Interviewer: The target is a putative two-component response regulator from Yersinia: MCNTLVMVVDEHPLIRSAVTALIKRKGEQTLDTGCHLKAIKLITAYKPDLIILEILKQEGLALDFVKKIKAISPRSKILIFSSLRSVIFIRKCLAAGVQGYVNKRESLDNLEGVIDAVLSGHCCFPDIDLSNDTSAMLLM

The starting minibinder is: GRLRKISETTIEIKNSKGEPVRARITIYRDEDSDDDIPRYVVRLRTPRGNMLFIPKGRLERLEEVIRELAN

A model of the two together, with the target as the first chain:
């Protein structure tokens, strides 16, 4: 519980810097990288409590990366920070053990709230269907 | 898990700037979860966006979590 470690994996340096600054303002420790290969090495070494992960445009590669993280560090919580909002993709993220999902077009205040919820043990996702699509919720 | 709506209400909360925000909250019960260890899905609708969250356990401290998500 002391020294919560939050890792940011995002290729965009300005986004990575802004998210890192947000985490430091909350008083948590942070690691960051823009490189997925380096991320695997850092995760293996440090086993972060939370990994904030940018998703590449290709959903299949993103899910493979999530599965690899969970195999290396099953206790690490994963929060996806992405512009993708596919219902199918979000369901697959839930099935793969992801705890949160935030759309990049939302404010950093929203990201902060989701980080807090996930660190407290909750799962938090965007509402992907206002028609109350129950099949998307069944993965829970 | 099959989800059954058990509650829907509108609350007024203050965001991080102290401004009142109206949030519509819908709570679903996971019908496949055990009565001893119930699972819920909460839909939160605010002017800034809509969210789903799954509380870790019981609905304790739901107001605190919703306040954080409504910022």

Designer: All structures and binding changes here are computed predictions, not observations.

Interviewer: Step one is I11L/K56N. Binder I11 has no steady contact, while loop residue K56 touches target G121 and hydrogen-bonds through its backbone to H122. How does this alter recognition?

Designer: Predicted recognition is about unchanged, so the starting design remains the baseline. The variant's pose is too uncertain to interpret.

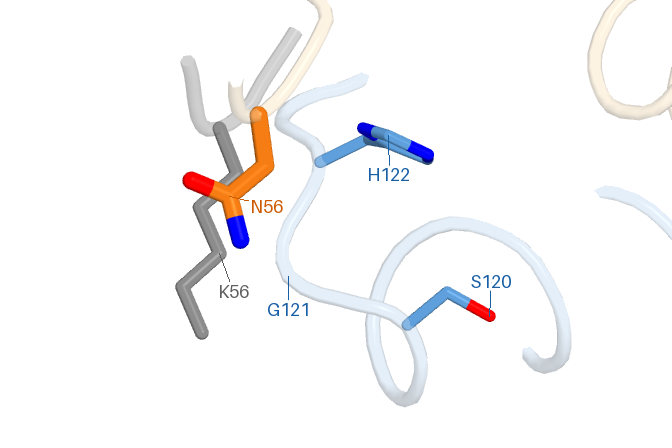
K56N near target S120, G121 and H122, with the old side chain gray, the new one orange and target residues blue. Throughout, dashed lines are the polar contacts of just the one model drawn; the description keeps to bonds found in a majority of the models.

Interviewer: In V41I/E68L, strand residue V41 has no steady contact, and helix residue E68 sits near the target's similarly charged D116. Is this a weaker binder?

Designer: It is predicted to be far stronger and becomes the baseline. I41 nestles against target L130, S135, L138 and L139, while L68 touches D116. Filling a hydrophobic patch and relieving charge repulsion may both help.

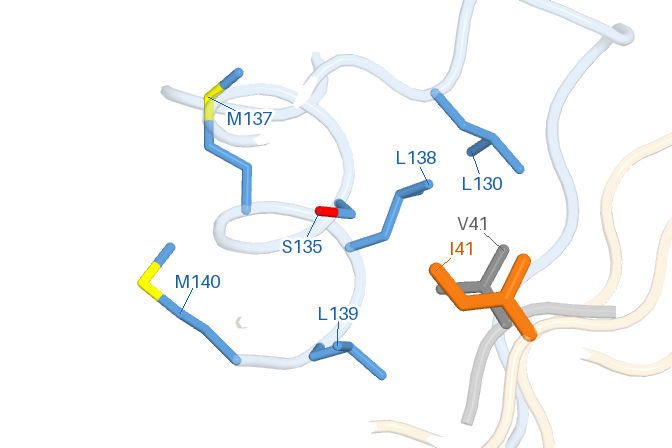
V41I among target L130, S135, L138 and L139.

Interviewer: Binder K17 and R43 form salt bridges with target D109 and D127 respectively, and binder D30 touches target L139. Does K17F/D30A/R43Y disrupt association?

Designer: Yes, severely in the prediction, so the baseline stays. No reliable pose emerges, but losing both salt bridges is a plausible cause.

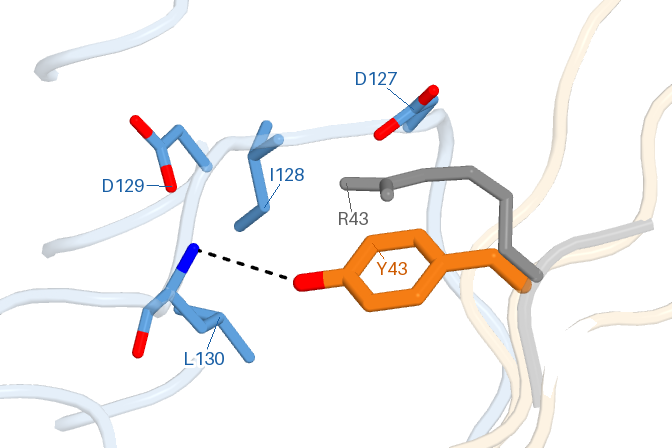
R43Y near target D127, I128, D129 and L130.

Interviewer: I13V/N50S/F53L changes three strand residues. I13 has no steady contact, N50 pairs backbones with target D127, and F53 touches target H122 and C124. Does binding weaken or strengthen?

Designer: Predicted binding strengthens, and all three carry forward. S50 keeps the pairing and adds a hydrogen bond to target D127. L53 keeps target H122, while binder M51 takes up C124. Serine's hydroxyl suits an aspartate neighbour, though its contribution isn't isolated.

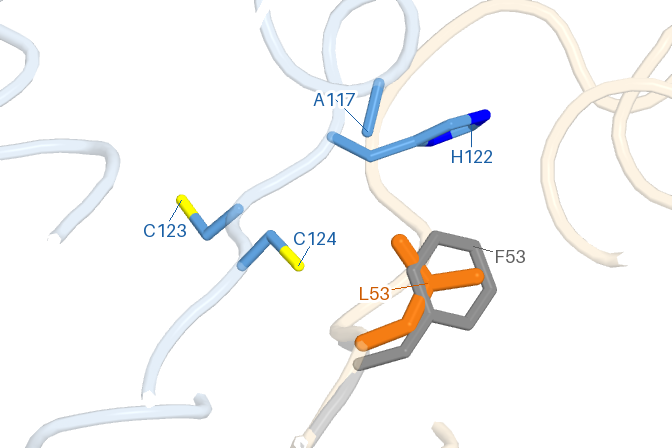
F53L beside target A117, H122 and C124.

Interviewer: Strand residue L3 touches target L130 and S135. Binder K56 now touches target C123 and hydrogen-bonds to H122, L138 and M140. Is L3V/K56P a gain, a loss or neutral?

Designer: A predicted gain, and the new baseline. V3 retains target S135, P56 rests on target G121 and H122, and binder P55 also reaches H122. Proline may stiffen the loop enough to offset the lost hydrogen bonds, but either change could be responsible.

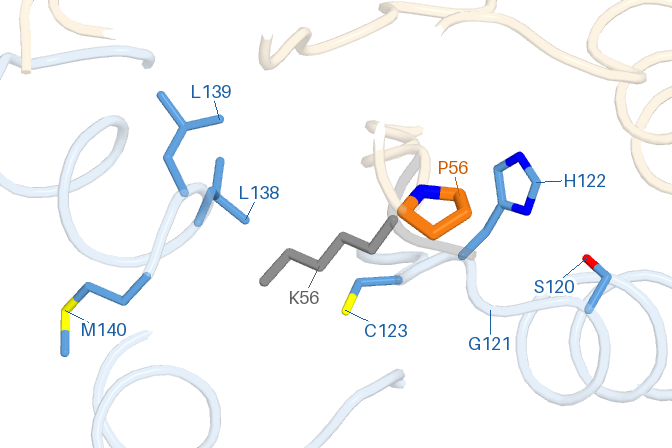
K56P near target G121, H122, C123 and L138.

Interviewer: Binder R39 touches target L139 and hydrogen-bonds to its backbone, R43 bridges to target D127 and touches L130, and L68 meets target D116. Does R39N/R43K/L68A compromise binding?

Designer: Yes, predicted binding falls sharply, and the baseline stands. N39 loses steady contact. K43 keeps the salt bridge but loses target L130, while A68 still touches target D116. The shorter side chains probably cover this surface less well.

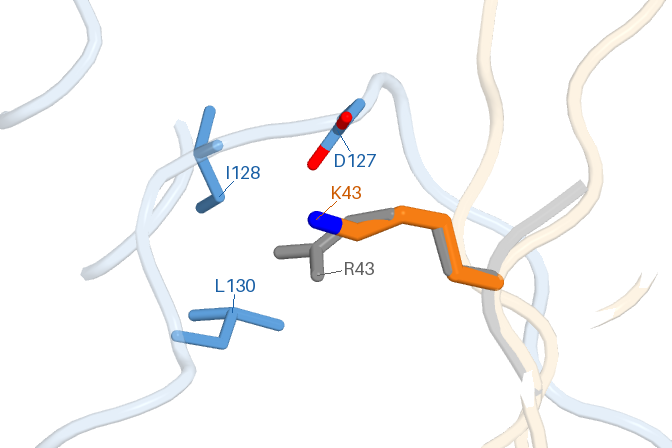
R43K beside target D127, I128 and L130.

Interviewer: The binder's terminal G1 only grazes target N132, S135 and A136. How does G1E alter recognition?

Designer: Modelled recognition improves, so E1 joins the baseline. It merely brushes target N132, but binder R2 gains a backbone hydrogen bond to N132 and packing against N132 and S135. The benefit may come indirectly, from repositioning the terminus.

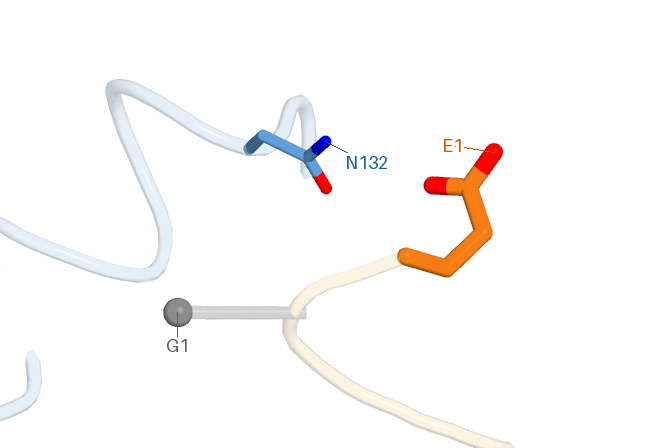
G1E near target N132, with the old binder laid onto the new pose.

Interviewer: Binder R43, on the third strand, still pairs with target D127 and touches L130. Does R43E make a weaker binder?

Designer: Yes, a far weaker one by prediction, so it is dropped. E43 puts a negative charge beside target D127, probably turning attraction into repulsion. Binder S50 also loses its extra hydrogen bond there.

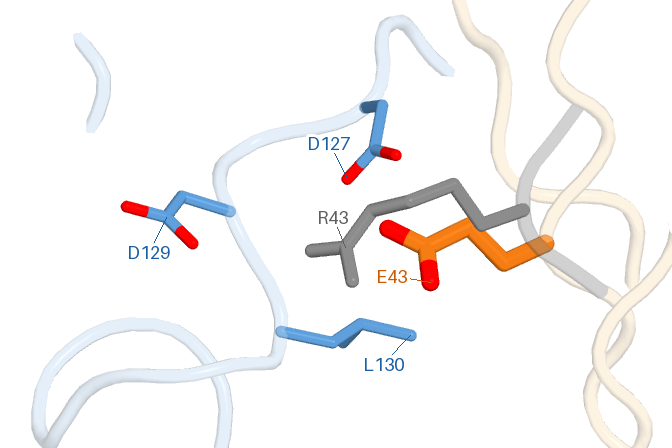
R43E near target D127, D129 and L130.

Interviewer: Binder I41 contacts target L130, S135, L138 and L139. Binder L52 pairs backbones with target F125 and touches D127 and L130. Does I41A/L52F disrupt association?

Designer: Computed association is badly disrupted, and the baseline holds. A41 reaches only target L138. F52 keeps the pairing but trades target L130 for M137. Alanine probably underfills the patch, although the bulkier phenylalanine could also matter.

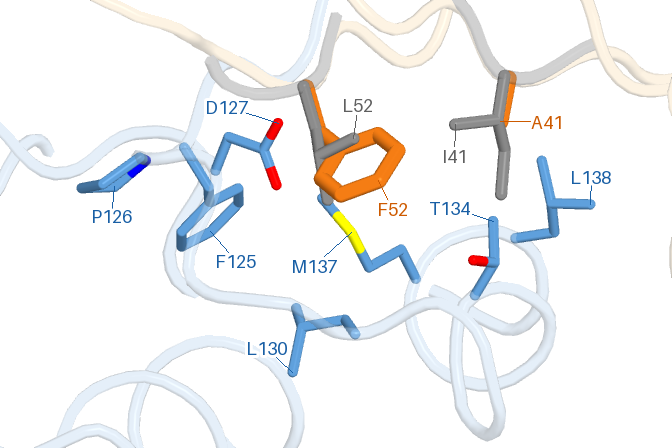
I41A/L52F among target F125, D127, L130, M137 and L138.

Interviewer: Does R39I weaken or strengthen binding? This third-strand arginine lies against target L139 and hydrogen-bonds to its backbone.

Designer: It greatly weakens predicted binding, so R39 stays. Isoleucine only skims target L139, and its side chain cannot donate that hydrogen bond, which likely explains the loss.

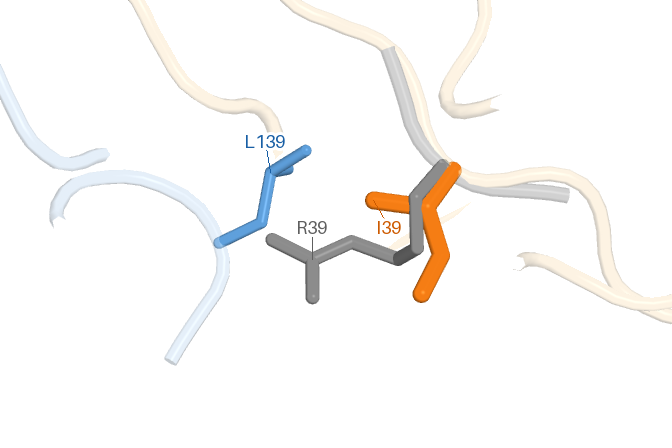
R39I beside target L139.

Interviewer: Neither binder I6, in the first strand, nor I37, in a loop, steadily touches the target. Label I6V/I37N as gain, loss or neutral.

Designer: Roughly neutral in the prediction, leaving the baseline in place. Neither replacement makes steady contact, which probably explains the tolerance.

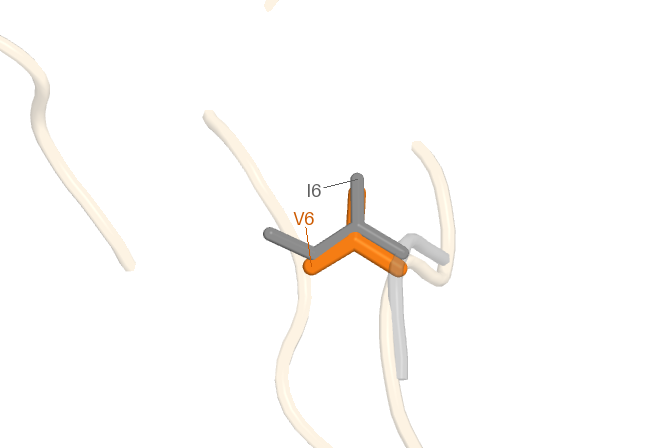
I6V, with no target residue close enough to draw.

Interviewer: Binder R48 grazes target S107 and N110, L52 pairs with target F125 and touches D127 and L130, and P56 rests on target G121 and H122. Tell me if R48K/L52V/P56D compromises binding.

Designer: Predicted binding is heavily compromised, so none is kept. K48 has no steady contact, V52 loses target L130, and binder P55 leaves target H122, although D56 bonds to H122 through its backbone. Reduced packing and a looser loop may both contribute.

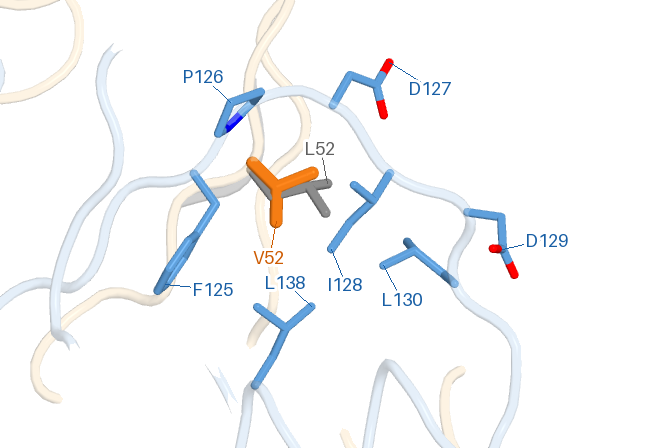
L52V near target F125, D127 and L130.

Interviewer: Binder R2 hydrogen-bonds to target N132 and touches S135, A136 and L139. On the fourth strand, L52 pairs with target F125, and L53 meets target H122. How does R2H/L52V/L53T alter recognition?

Designer: Predicted recognition worsens greatly, and the baseline stays. Without a trustworthy pose, contacts cannot explain why. L52V appears in both this loss and the previous one, but never alone.

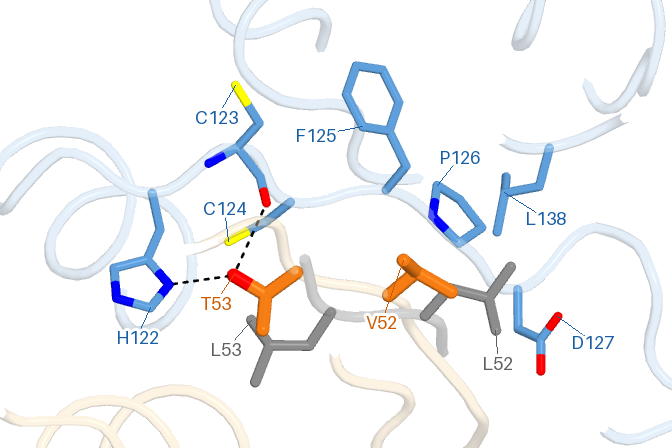
L52V/L53T along target H122, C124, F125 and D127.

Interviewer: Binder I54 pairs backbones with target C123 and lies against C123 and L138. Does I54Q give a weaker binder?

Designer: Yes, it is expected to be much weaker, so I54 remains. Glutamine preserves the backbone bond but loses the packing, suggesting that strand pairing here needs hydrophobic support.

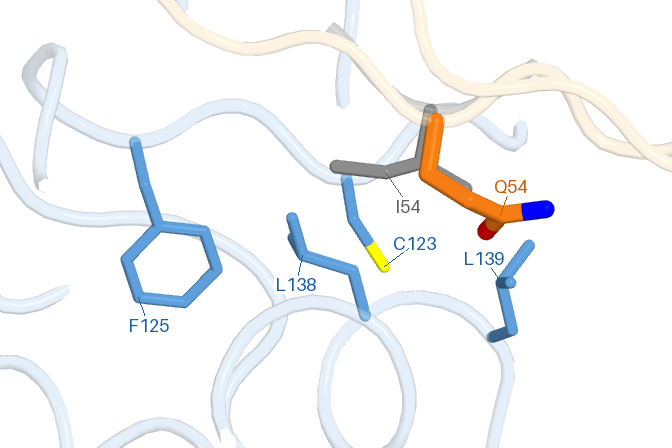
I54Q among target C123, F125, L138 and L139.

Interviewer: Does I41E disrupt association? The isoleucine sits against target L130, S135, L138 and L139.

Designer: Yes, modelled association suffers greatly, and the change is discarded. The pose is uncertain, but burying a charge among leucines would probably be costly.

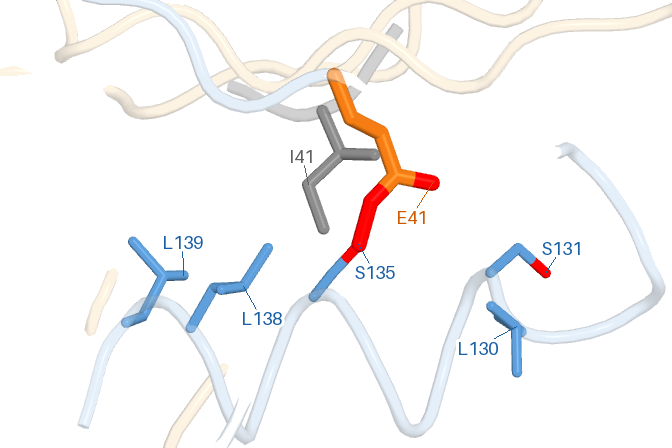
I41E near target L130, S135, L138 and L139.

Interviewer: With binder I41 on that same patch and P56 against target G121 and H122, does I41P/P56K weaken or strengthen binding?

Designer: Predicted binding weakens sharply, so the baseline holds. P41 touches only target L138, while K56 still contacts target G121 and H122. Proline probably underfills the patch and disturbs the strand, though the loop change may contribute.

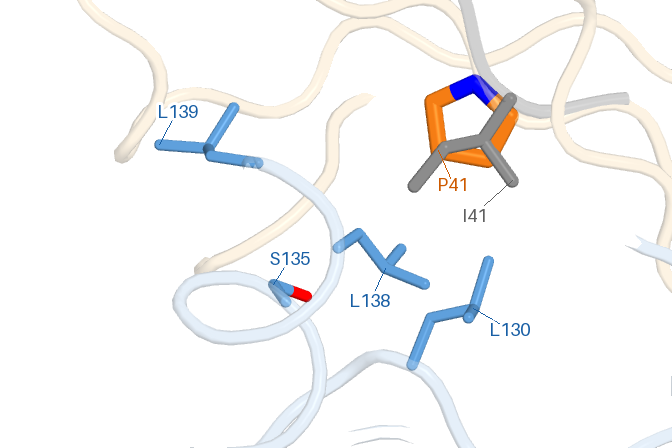
I41P beside target L130, S135, L138 and L139.

Interviewer: Binder Y28, on the second strand, and R43 both touch target L130, and R43 bridges to target D127. Is Y28R/R43Y a gain, a loss or neutral?

Designer: A large predicted loss, so neither carries forward. R28 has no steady contact, and Y43 only brushes target D127, L130 and S131. Lost packing and the missing salt bridge may both matter.

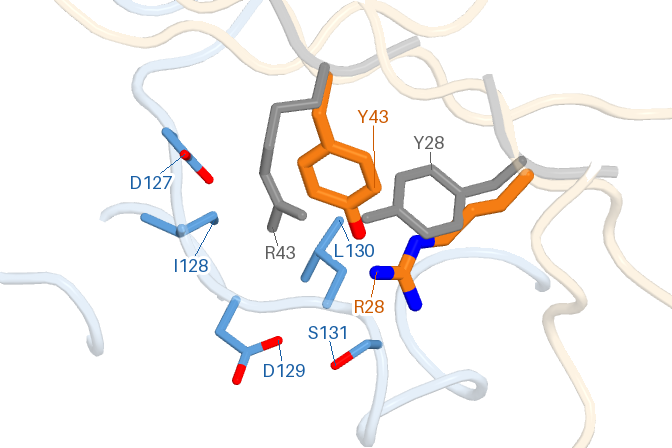
Y28R/R43Y near target D127, L130 and S131.

Interviewer: Which design is best overall?

Designer: The one carrying G1E/L3V/I13V/V41I/N50S/F53L/K56P/E68L. It has a confidently modelled interface and is predicted to bind far better than the start: ERVRKISETTIEVKNSKGEPVRARITIYRDEDSDDDIPRYIVRLRTPRGSMLLIPPGRLERLEEVIRLLAN

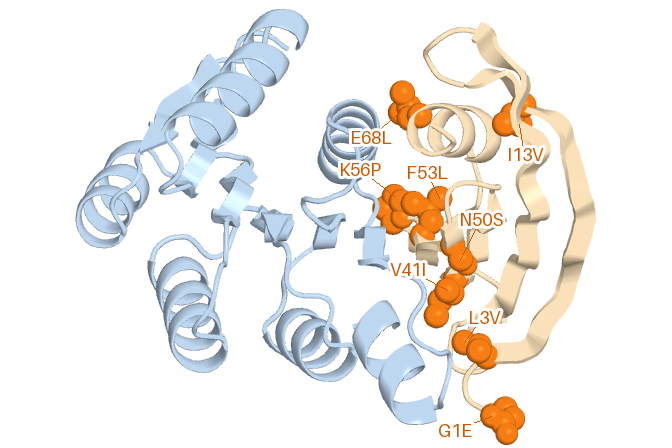
The final complex, with the target pale blue, the binder pale orange and side chains that differ from the start as orange spheres.

Interviewer: What does this target want from a binder?

Designer: The predictions favor a strand whose positions 50, 52 and 54 pair backbones with target D127, F125 and C123. Around it, they favor aliphatic side chains such as binder I41, L52 and I54, covering the patch around target L130 and L138. Arginine suits binder position 43, opposite target D127, and position 39, which reaches the backbone of target L139.

Binder E1 seems to help through R2. Binder S50, P56 and an uncharged L68 also accompany predicted gains, though none is isolated.

The predictions disfavor negative charge facing target D127, charged or polar side chains in the hydrophobic patch, and probably shorter ones at binder positions 39, 41 and 52. Preserving the backbone pairing alone does not appear to be enough.